A binder for this site on a Gfo/Idh/MocA family protein from Lactobacillaceae faces a mixed chemical problem. Leucines, a valine and a tryptophan offer greasy surface, while serines, histidines and charged side chains lie among and around them. Covering the greasy parts sheds water, but any polar group buried along the way needs a new partner.

The target sequence is: MSLNWGIIGTGTIANEMAASLLAHQQPAMAVTARDQAKLTAFAEQYQIPKTYETVADLLANETIDAVYIATPHNTHFDFIKQALAHHKHVLAEKAITVSNEEYTIVRKLAQDAGLVLL

The starting binder, a 70-residue helical miniprotein that meets the target with its second and third helices, is: DLEEIREEVEEVIDKFAETLGPVNPEMQEMAEEMREAFEEAIGDKERLERILILFRQLMEIFKSIYGISN

Predicted complex (target, then binder):
Amino acid sequence: MSLNWGIIGTGTIANEMAASLLAHQQPAMAVTARDQAKLTAFAEQYQIPKTYETVADLLANETIDAVYIATPHNTHFDFIKQALAHHKHVLAEKAITVSNEEYTIVRKLAQDAGLVLL
Amino acid sequence: DLEEIREEVEEVIDKFAETLGPVNPEMQEMAEEMREAFEEAIGDKERLERILILFRQLMEIFKSIYGISN
């Protein structure tokens, strides 16, 4: 039994995650990125069935259980909050957030929702 | 039962820490966060069952990324 993953970002770290999931024959379910031109090629490369224009659209997909946030670190706080609000587990490229204040906030949100933030 | 699932979750966390923790500071930090998530869920069987699935999957994902065989 395995979780369905959404990937946010298409950079080097996102490629590593997508490749690993595919190698285990459990490709990510969806991907989104700011660079729409690269998005289609990324999805084809890793056999990802869905692409979304926005992070909000990806998070609205109720079949996704967890998201991997592989975008610039200054975007993490906002994307983590949105993912937790949609009841998804979050794995974020380290560092999770850019400040201890942001970390304390998202940590409490995850705890209150019974979700994992790594 | 609850005691059994606790042992399974703790075992996967310990193995993650031993196998992937030495790889880099990010994996060490992730192992620490897994322990915190475990402690938060320690009395909730259903939550622990979901965590077990996630952590097993994460173990295999990162072993693959870092080229670690079983």
């Amino acid at each position: 039994m395995s979780l369905n993953w959404g990937i946010i970002g298409t950079g080097t770290i996102a490629n590593e995650m997508a490749a690993s999931l595919l190698a285990h024959q459990q490709p990510a379910m969806a991907v989104t990125a700011r660079d729409q031109a690269k998005l289609t090629a990324f999805a084809e490369q890793y056999q990802i069935p869905k692409t979304y224009e926005t992070v909000a659209d990806l998070l609205a997909n109720e079949t996704i259980d967890a998201v991997y946030i592989a975008t610039p670190h200054n975007t993490h706080f906002d994307f983590i909050k949105q993912a937790l609000a949609h009841h998804k587990h979050v794995l974020a490229e380290k560092a999770i957030t850019v400040s201890n204040e942001e970390y304390t906030i998202v940590r409490k949100l995850a705890q209150d929702a019974g979700l994992v933030l790594l | 039962d609850l005691e059994e699932i606790r042992e399974e979750v703790e075992e996967v966390i310990d193995k993650f820490a031993e196998t992937l923790g030495p790889v880099n500071p990010e994996m060490q930090e992730m192992a620490e966060e897994m322990r915190e998530a475990f402690e938060e869920a320690i009395g909730d069987k259903e939550r622990l069952e979901r965590i077990l699935i996630l952590f097993r999957q994460l173990m295999e994902i990162f072993k693959s990324i870092y080229g670690i065989s079983n």

All structures and binding effects here are a prediction model's presumably reasonable guesses, not measurements. Each design is made from, and compared with, the best one so far, called the parent sequence.

## Design 1: two glutamates on helix 2

What does Glu33→Gln/Glu36→Asp do to the binder? The predicted effect is neutral, and the parent sequence stays. Gln33 still touches the target's Leu118 but gives up the hydrogen bond to Tyr103 and the salt bridge to Arg107. The binder's shorter Asp36 still pairs with that arginine, which may cushion the loss.

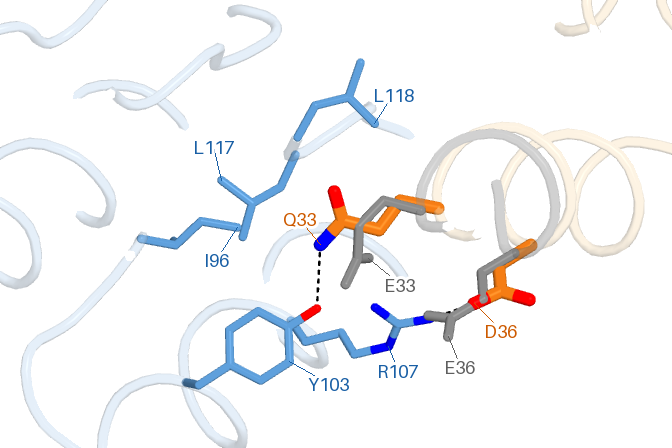
Glu33→Gln/Glu36→Asp near target Tyr103, Arg107 and Leu118, with old side chains in gray, new ones in orange and target residues in blue. Dashes in these pictures mark polar contacts in a single prediction; the discussion ignores those that don't recur across predictions.

## Design 2: moving an aromatic ring

How does Phe55→Ile/Ile61→Tyr fare on helix 3? It is predicted to bind far worse. Ile61 rests against target Met17 and Leu21, with a backbone hydrogen bond to Ser20. Tyrosine touches Met17 and Ser20 but loses Leu21 and that bond, perhaps because its ring fits poorly. The binder's position 55 also loses its faint contact with target Val116 and Leu118, so either mutation could be responsible.

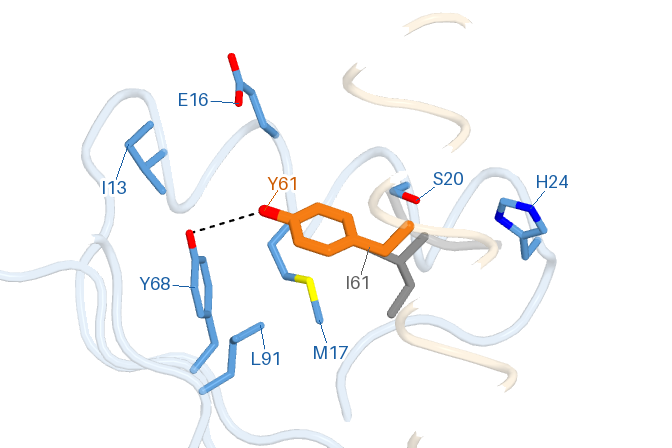
Ile61→Tyr, with target residues including Met17, Ser20 and His24.

## Design 3: valine and asparagine

What comes of Ala37→Val/Phe62→Asn? The pair is computed to be strongly unfavorable. Val37 on helix 2 makes fuller contact with target Val116, but the small, polar Asn62 on helix 3 abandons target Leu91. The binder's Met30 also loses target Leu91 and Leu118, suggesting that the phenylalanine supports a larger hydrophobic cluster.

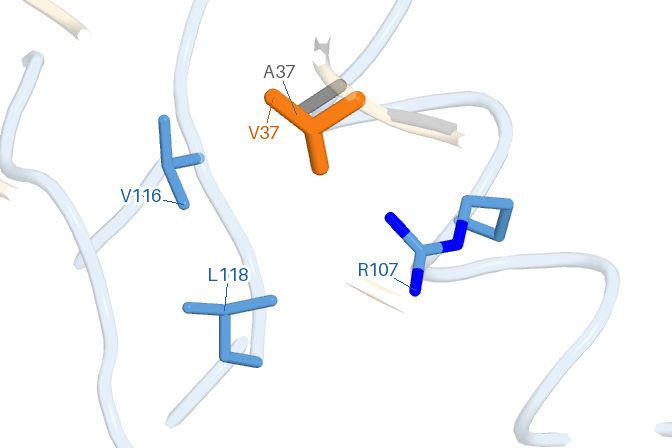
Ala37→Val beside target Arg107, Val116 and Leu118.

## Design 4: less charge on helix 2

Does Glu29→Gln/Glu36→Tyr shift the balance? Predicted binding is about the same, and neither mutation is kept. Glu29 only grazes target Lys94, while Glu36 forms a salt bridge with target Arg107. Neither replacement holds a lasting contact, so that bridge appears dispensable.

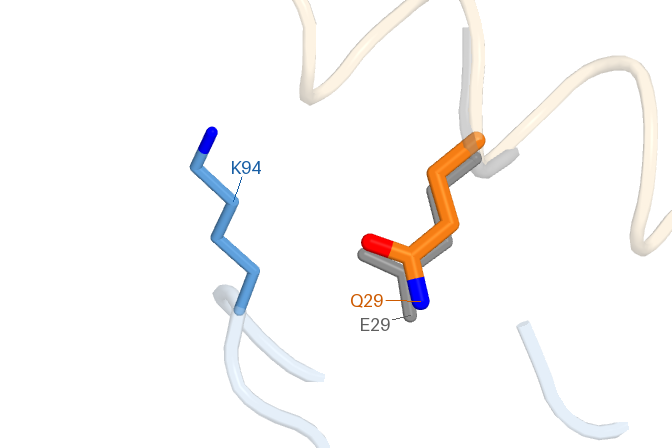
Glu29→Gln and the target's Lys94.

## Design 5: proline and valine

What happens with Glu40→Pro/Ile65→Val? The predicted effect is negative. Pro40 on helix 2 retains little of the contact with target Gln111, and the shorter Val65 on helix 3 only skims target Glu16 and Ser20. Proline lacks the backbone NH that helices use, and a disturbed helix might explain why the binder's Glu33 also lets go of target Tyr103 and Arg107.

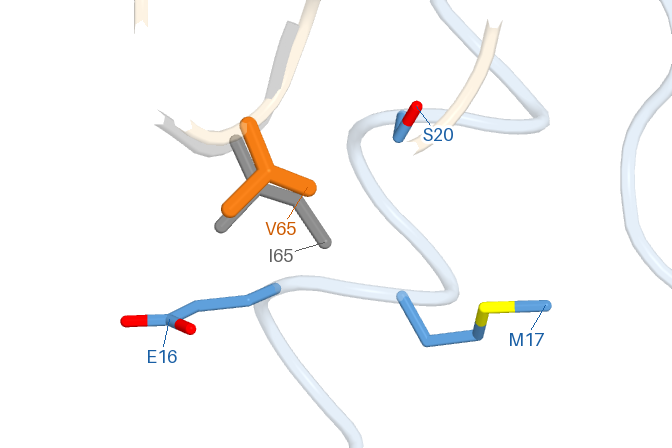
Ile65→Val alongside target Glu16, Met17 and Ser20.

## Design 6: aspartate and lysine

And Glu40→Asp/Ile65→Lys, at the same positions? This design is predicted to bind worse. Asp40 gains a hydrogen bond to target Gln111, and Lys65 trades isoleucine's packing for a salt bridge with target Glu16. Meanwhile, binder Glu33 loses its bridge to target Arg107, and binder Ile61 its backbone bond to target Ser20. The new polar pairs compete with water and may not repay those losses.

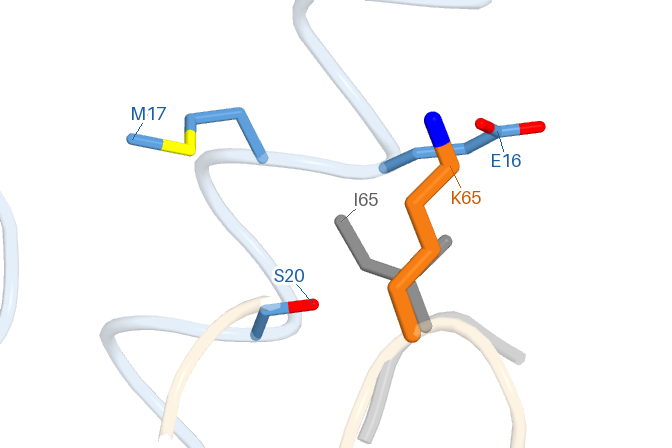
Ile65→Lys alongside target Glu16, Met17 and Ser20.

## Design 7: changing charge on helix 3

How does the binder respond to Arg47→Met/Gln57→Glu? The change is computed to be unfavorable. Met47 keeps contact with target Gly114 and adds Leu115. Glu57 preserves glutamine's hydrogen bonds to target Trp5 and the Leu3 backbone, but no longer lies against the tryptophan. A charge may be costly in that greasy setting, though binder Glu33 also loses its links to target Tyr103 and Arg107.

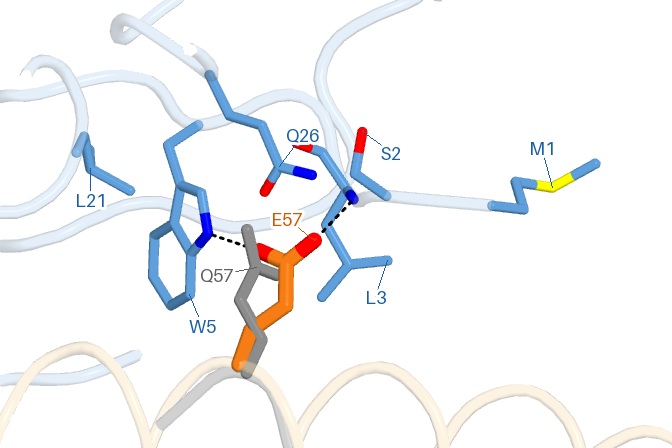
Gln57→Glu, with target residues including Ser2, Leu3 and Trp5.

## Design 8: two nonpolar replacements

What is the effect of Glu33→Phe/Gln57→Met? The predicted effect is strongly negative. Phe33 spreads across target Ile96, Tyr103, Arg107 and Leu118, without glutamate's hydrogen bond or salt bridge. Met57 touches only target Leu3 and loses glutamine's hydrogen bonds. Added grease seems a poor substitute for these polar interactions taken together.

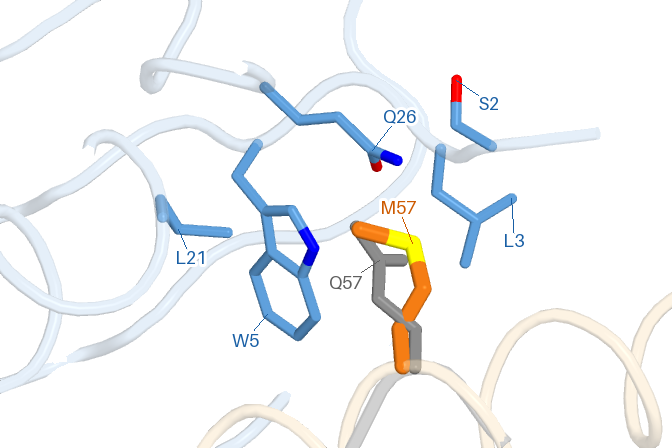
Gln57→Met near target Ser2, Leu3 and Trp5.

## Design 9: arginine and leucine

What about Glu33→Arg/Gln57→Leu? It is predicted to bind worse. Arg33 hydrogen-bonds to target Tyr103 and touches Ile96 and Leu118, but its positive charge cannot form the salt bridge with Arg107. Leu57 sits against target Leu3 and Trp5 with no side-chain hydrogen bonds to offer, which may leave their polar groups unsatisfied.

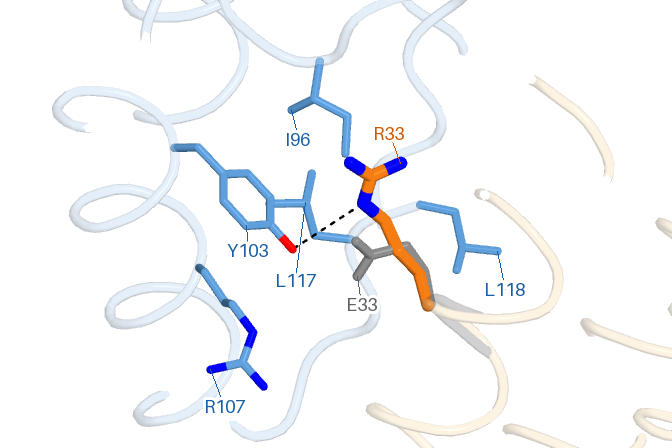
Glu33→Arg among target Ile96, Tyr103, Arg107 and Leu118.

## Design 10: two phenylalanines on helix 3

Where does Phe55→Leu/Phe62→Met lead? The pair is computed to be highly unfavorable. Both replacements are hydrophobic, yet neither stays in touch with the target. Binder positions 62 and 30 again lose target Leu91, and binder Leu58 loses target Trp5. The echo of design 3 suggests that the ring at 62 matters, although neither design changes it alone.

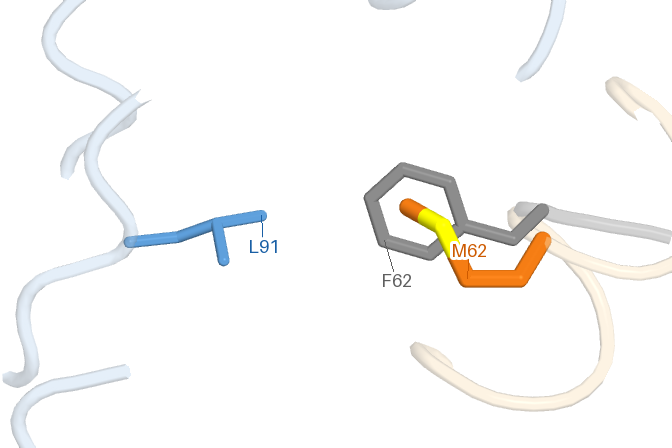
Phe62→Met and the target's Leu91.

## Design 11: a shorter acid and a reversed charge

How does Glu26→Asp/Glu60→Arg turn out? It is predicted to bind better and becomes the parent sequence. Position 26 on helix 2 still touches target Lys94, position 60 on helix 3 still touches target His24, and binder Glu33 actually loses its hydrogen bond to target Tyr103. These contacts do not explain the gain.

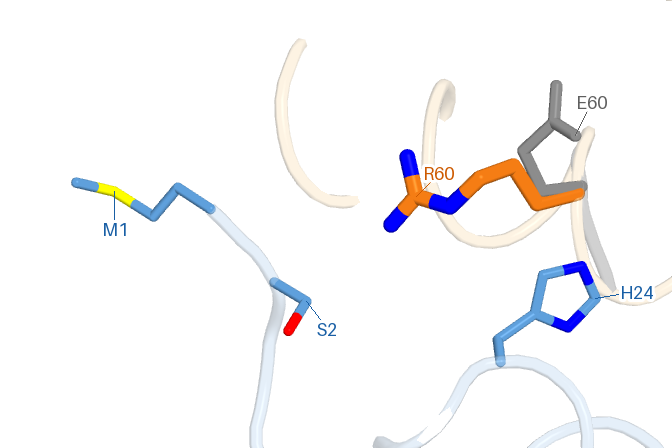
Glu60→Arg with target Met1, Ser2 and His24.

## Design 12: two conservative swaps

What follows from Arg50→Lys/Ser64→Thr on helix 3? The predicted effect is positive, and both mutations join the parent sequence. Ser64 only brushes target Ser20 and His24, whereas threonine, with its extra methyl group, nestles against Ser20 and hydrogen-bonds to His24. Binder Arg60 adds a backbone hydrogen bond with the same histidine. Position 50 has no lasting contact either way, making Thr64 the likelier, though unproven, contributor.

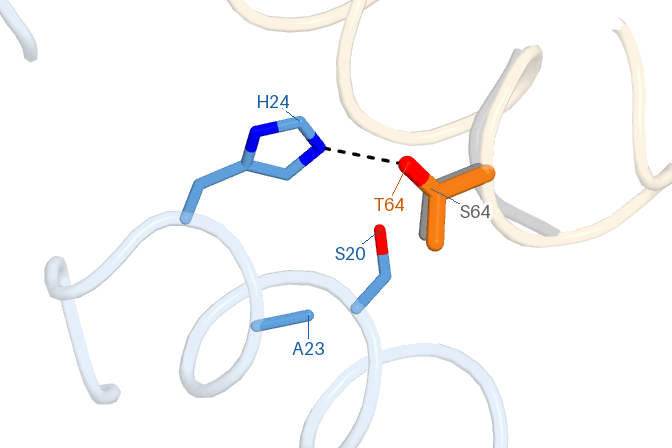
Ser64→Thr beside target Ser20, Ala23 and His24.

## Design 13: a ring and an acid

What does Leu54→Phe/Gln57→Asp bring? The change is computed to be unfavorable. Phe54, on helix 3, keeps leucine's contacts with target Leu3, Trp5, His89 and Val116 and adds Leu118, but binder Ile51 loses target Val116, possibly through crowding. The shorter Asp57 retains the hydrogen bonds to target Leu3 and Trp5 while losing the close packing against them.

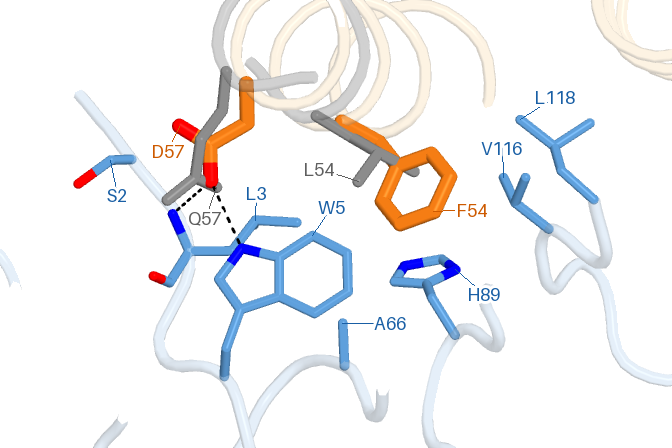
Leu54→Phe/Gln57→Asp, with target residues including Leu3, Trp5, His89 and Val116.

## Design 14: two tyrosines

How does Met34→Tyr/Gln57→Tyr compare? It is predicted to bind far worse. In the parent sequence, Met34 on helix 2 touches target Leu118, and Gln57 fits against target Ser2, Leu3 and Trp5. The mutant cannot be placed reliably on the target, so its contacts are unknown, and excess bulk is only a possible explanation.

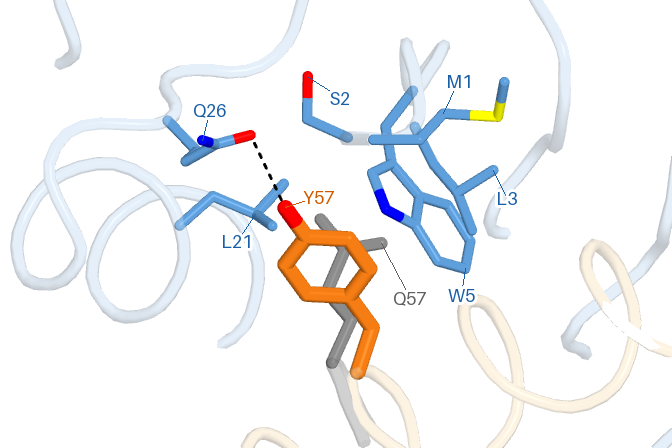
Gln57→Tyr near target Ser2, Leu3 and Trp5.

## Design 15: shortening two neighbors

What results from Gln57→Asp/Leu58→Val? Predicted binding is essentially unchanged, so the parent sequence stays. Asp57 loses packing against target Leu3 but keeps its hydrogen bonds and, this time, its packing against Trp5. Val58 holds on to target Trp5 and adds Leu118, and binder Ile61 also reaches the tryptophan. Aspartate is thus tolerated in this combination, perhaps with help from the valine.

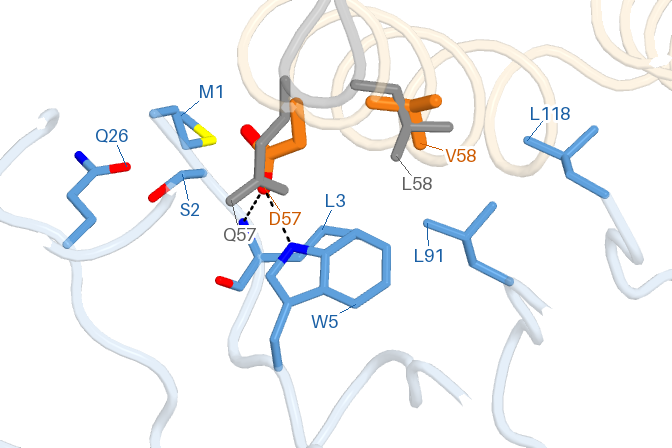
Gln57→Asp/Leu58→Val among target Ser2, Leu3, Trp5 and Leu118.

## Design 16: alanine and aspartate

How does Ile53→Ala/Gln57→Asp fare? The predicted effect is negative. Ile53 on helix 3 covers the target's Met1, Ser2 and Leu3, while alanine's lone methyl hardly reaches that segment. Asp57 keeps its hydrogen bonds but loses packing against target Leu3 and Trp5. Thinner coverage of the target's N-terminus is a plausible cause.

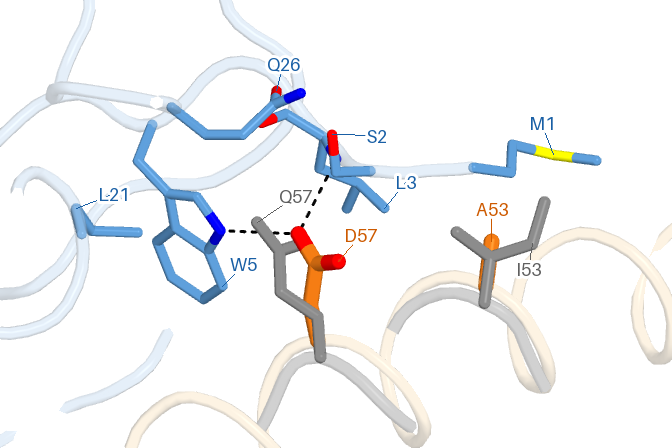
Ile53→Ala/Gln57→Asp by target Met1, Ser2, Leu3 and Trp5.

## Design 17: methionine and aspartate

What happens with Arg47→Met/Gln57→Asp? The pair is computed to be unfavorable. Met47 again adds target Leu115 to its Gly114 contact, while Asp57 hydrogen-bonds to target Leu3 and Trp5 without glutamine's snug fit. As in design 7, an arginine is removed and an acid introduced, and their effects cannot be separated.

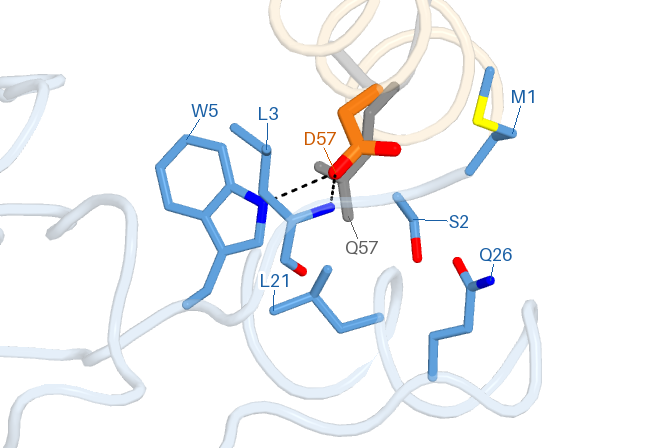
Gln57→Asp near target Ser2, Leu3 and Trp5.

## What this target wants

The best predicted binder is design 12, which carries Glu26→Asp/Arg50→Lys/Glu60→Arg/Ser64→Thr: DLEEIREEVEEVIDKFAETLGPVNPDMQEMAEEMREAFEEAIGDKERLEKILILFRQLMRIFKTIYGISN

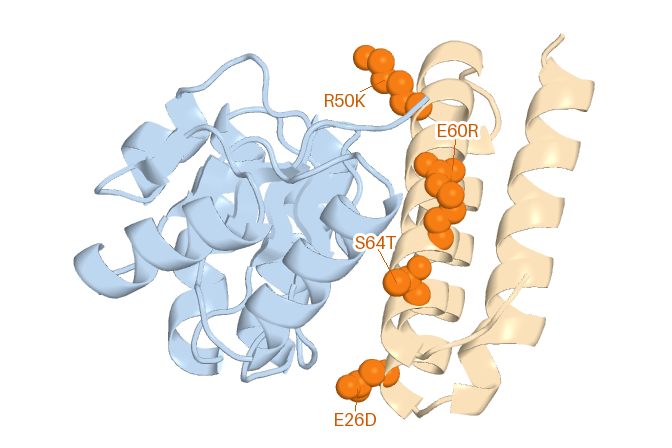
The whole final complex, with the target in pale blue, the binder in pale orange and side chains that differ from the start as orange spheres.

The predictions favor a hydrophobic face on helix 3. Binder Ile53 covers the target's N-terminus, Leu54 and Leu58 meet target Trp5, Ile61 meets target Met17 and Leu21, and Phe62 joins Met30 of helix 2 over target Leu91. Aliphatic side chains appear to suit positions 53, 54, 58 and 61, with an aromatic ring at 62 and perhaps also at 55.

They also favor a few well-placed polar groups on the binder: glutamine at 57 to combine packing with hydrogen bonds to target Leu3 and Trp5, threonine at 64 against target Ser20 and His24, and an acid on helix 2 within reach of target Arg107. Asp26 and Arg60 are favored as a pair, for reasons that remain unclear.

Because every mutation comes with a partner, advice on single positions is an inference. With that caution, the predictions argue against replacing Phe62, trimming Ile53 or Ile65, putting proline in helix 2, adding rings at 34, 54 or 61, and removing the hydrogen bonds at 57. A new contact is no guarantee of better predicted binding when existing ones are lost alongside it.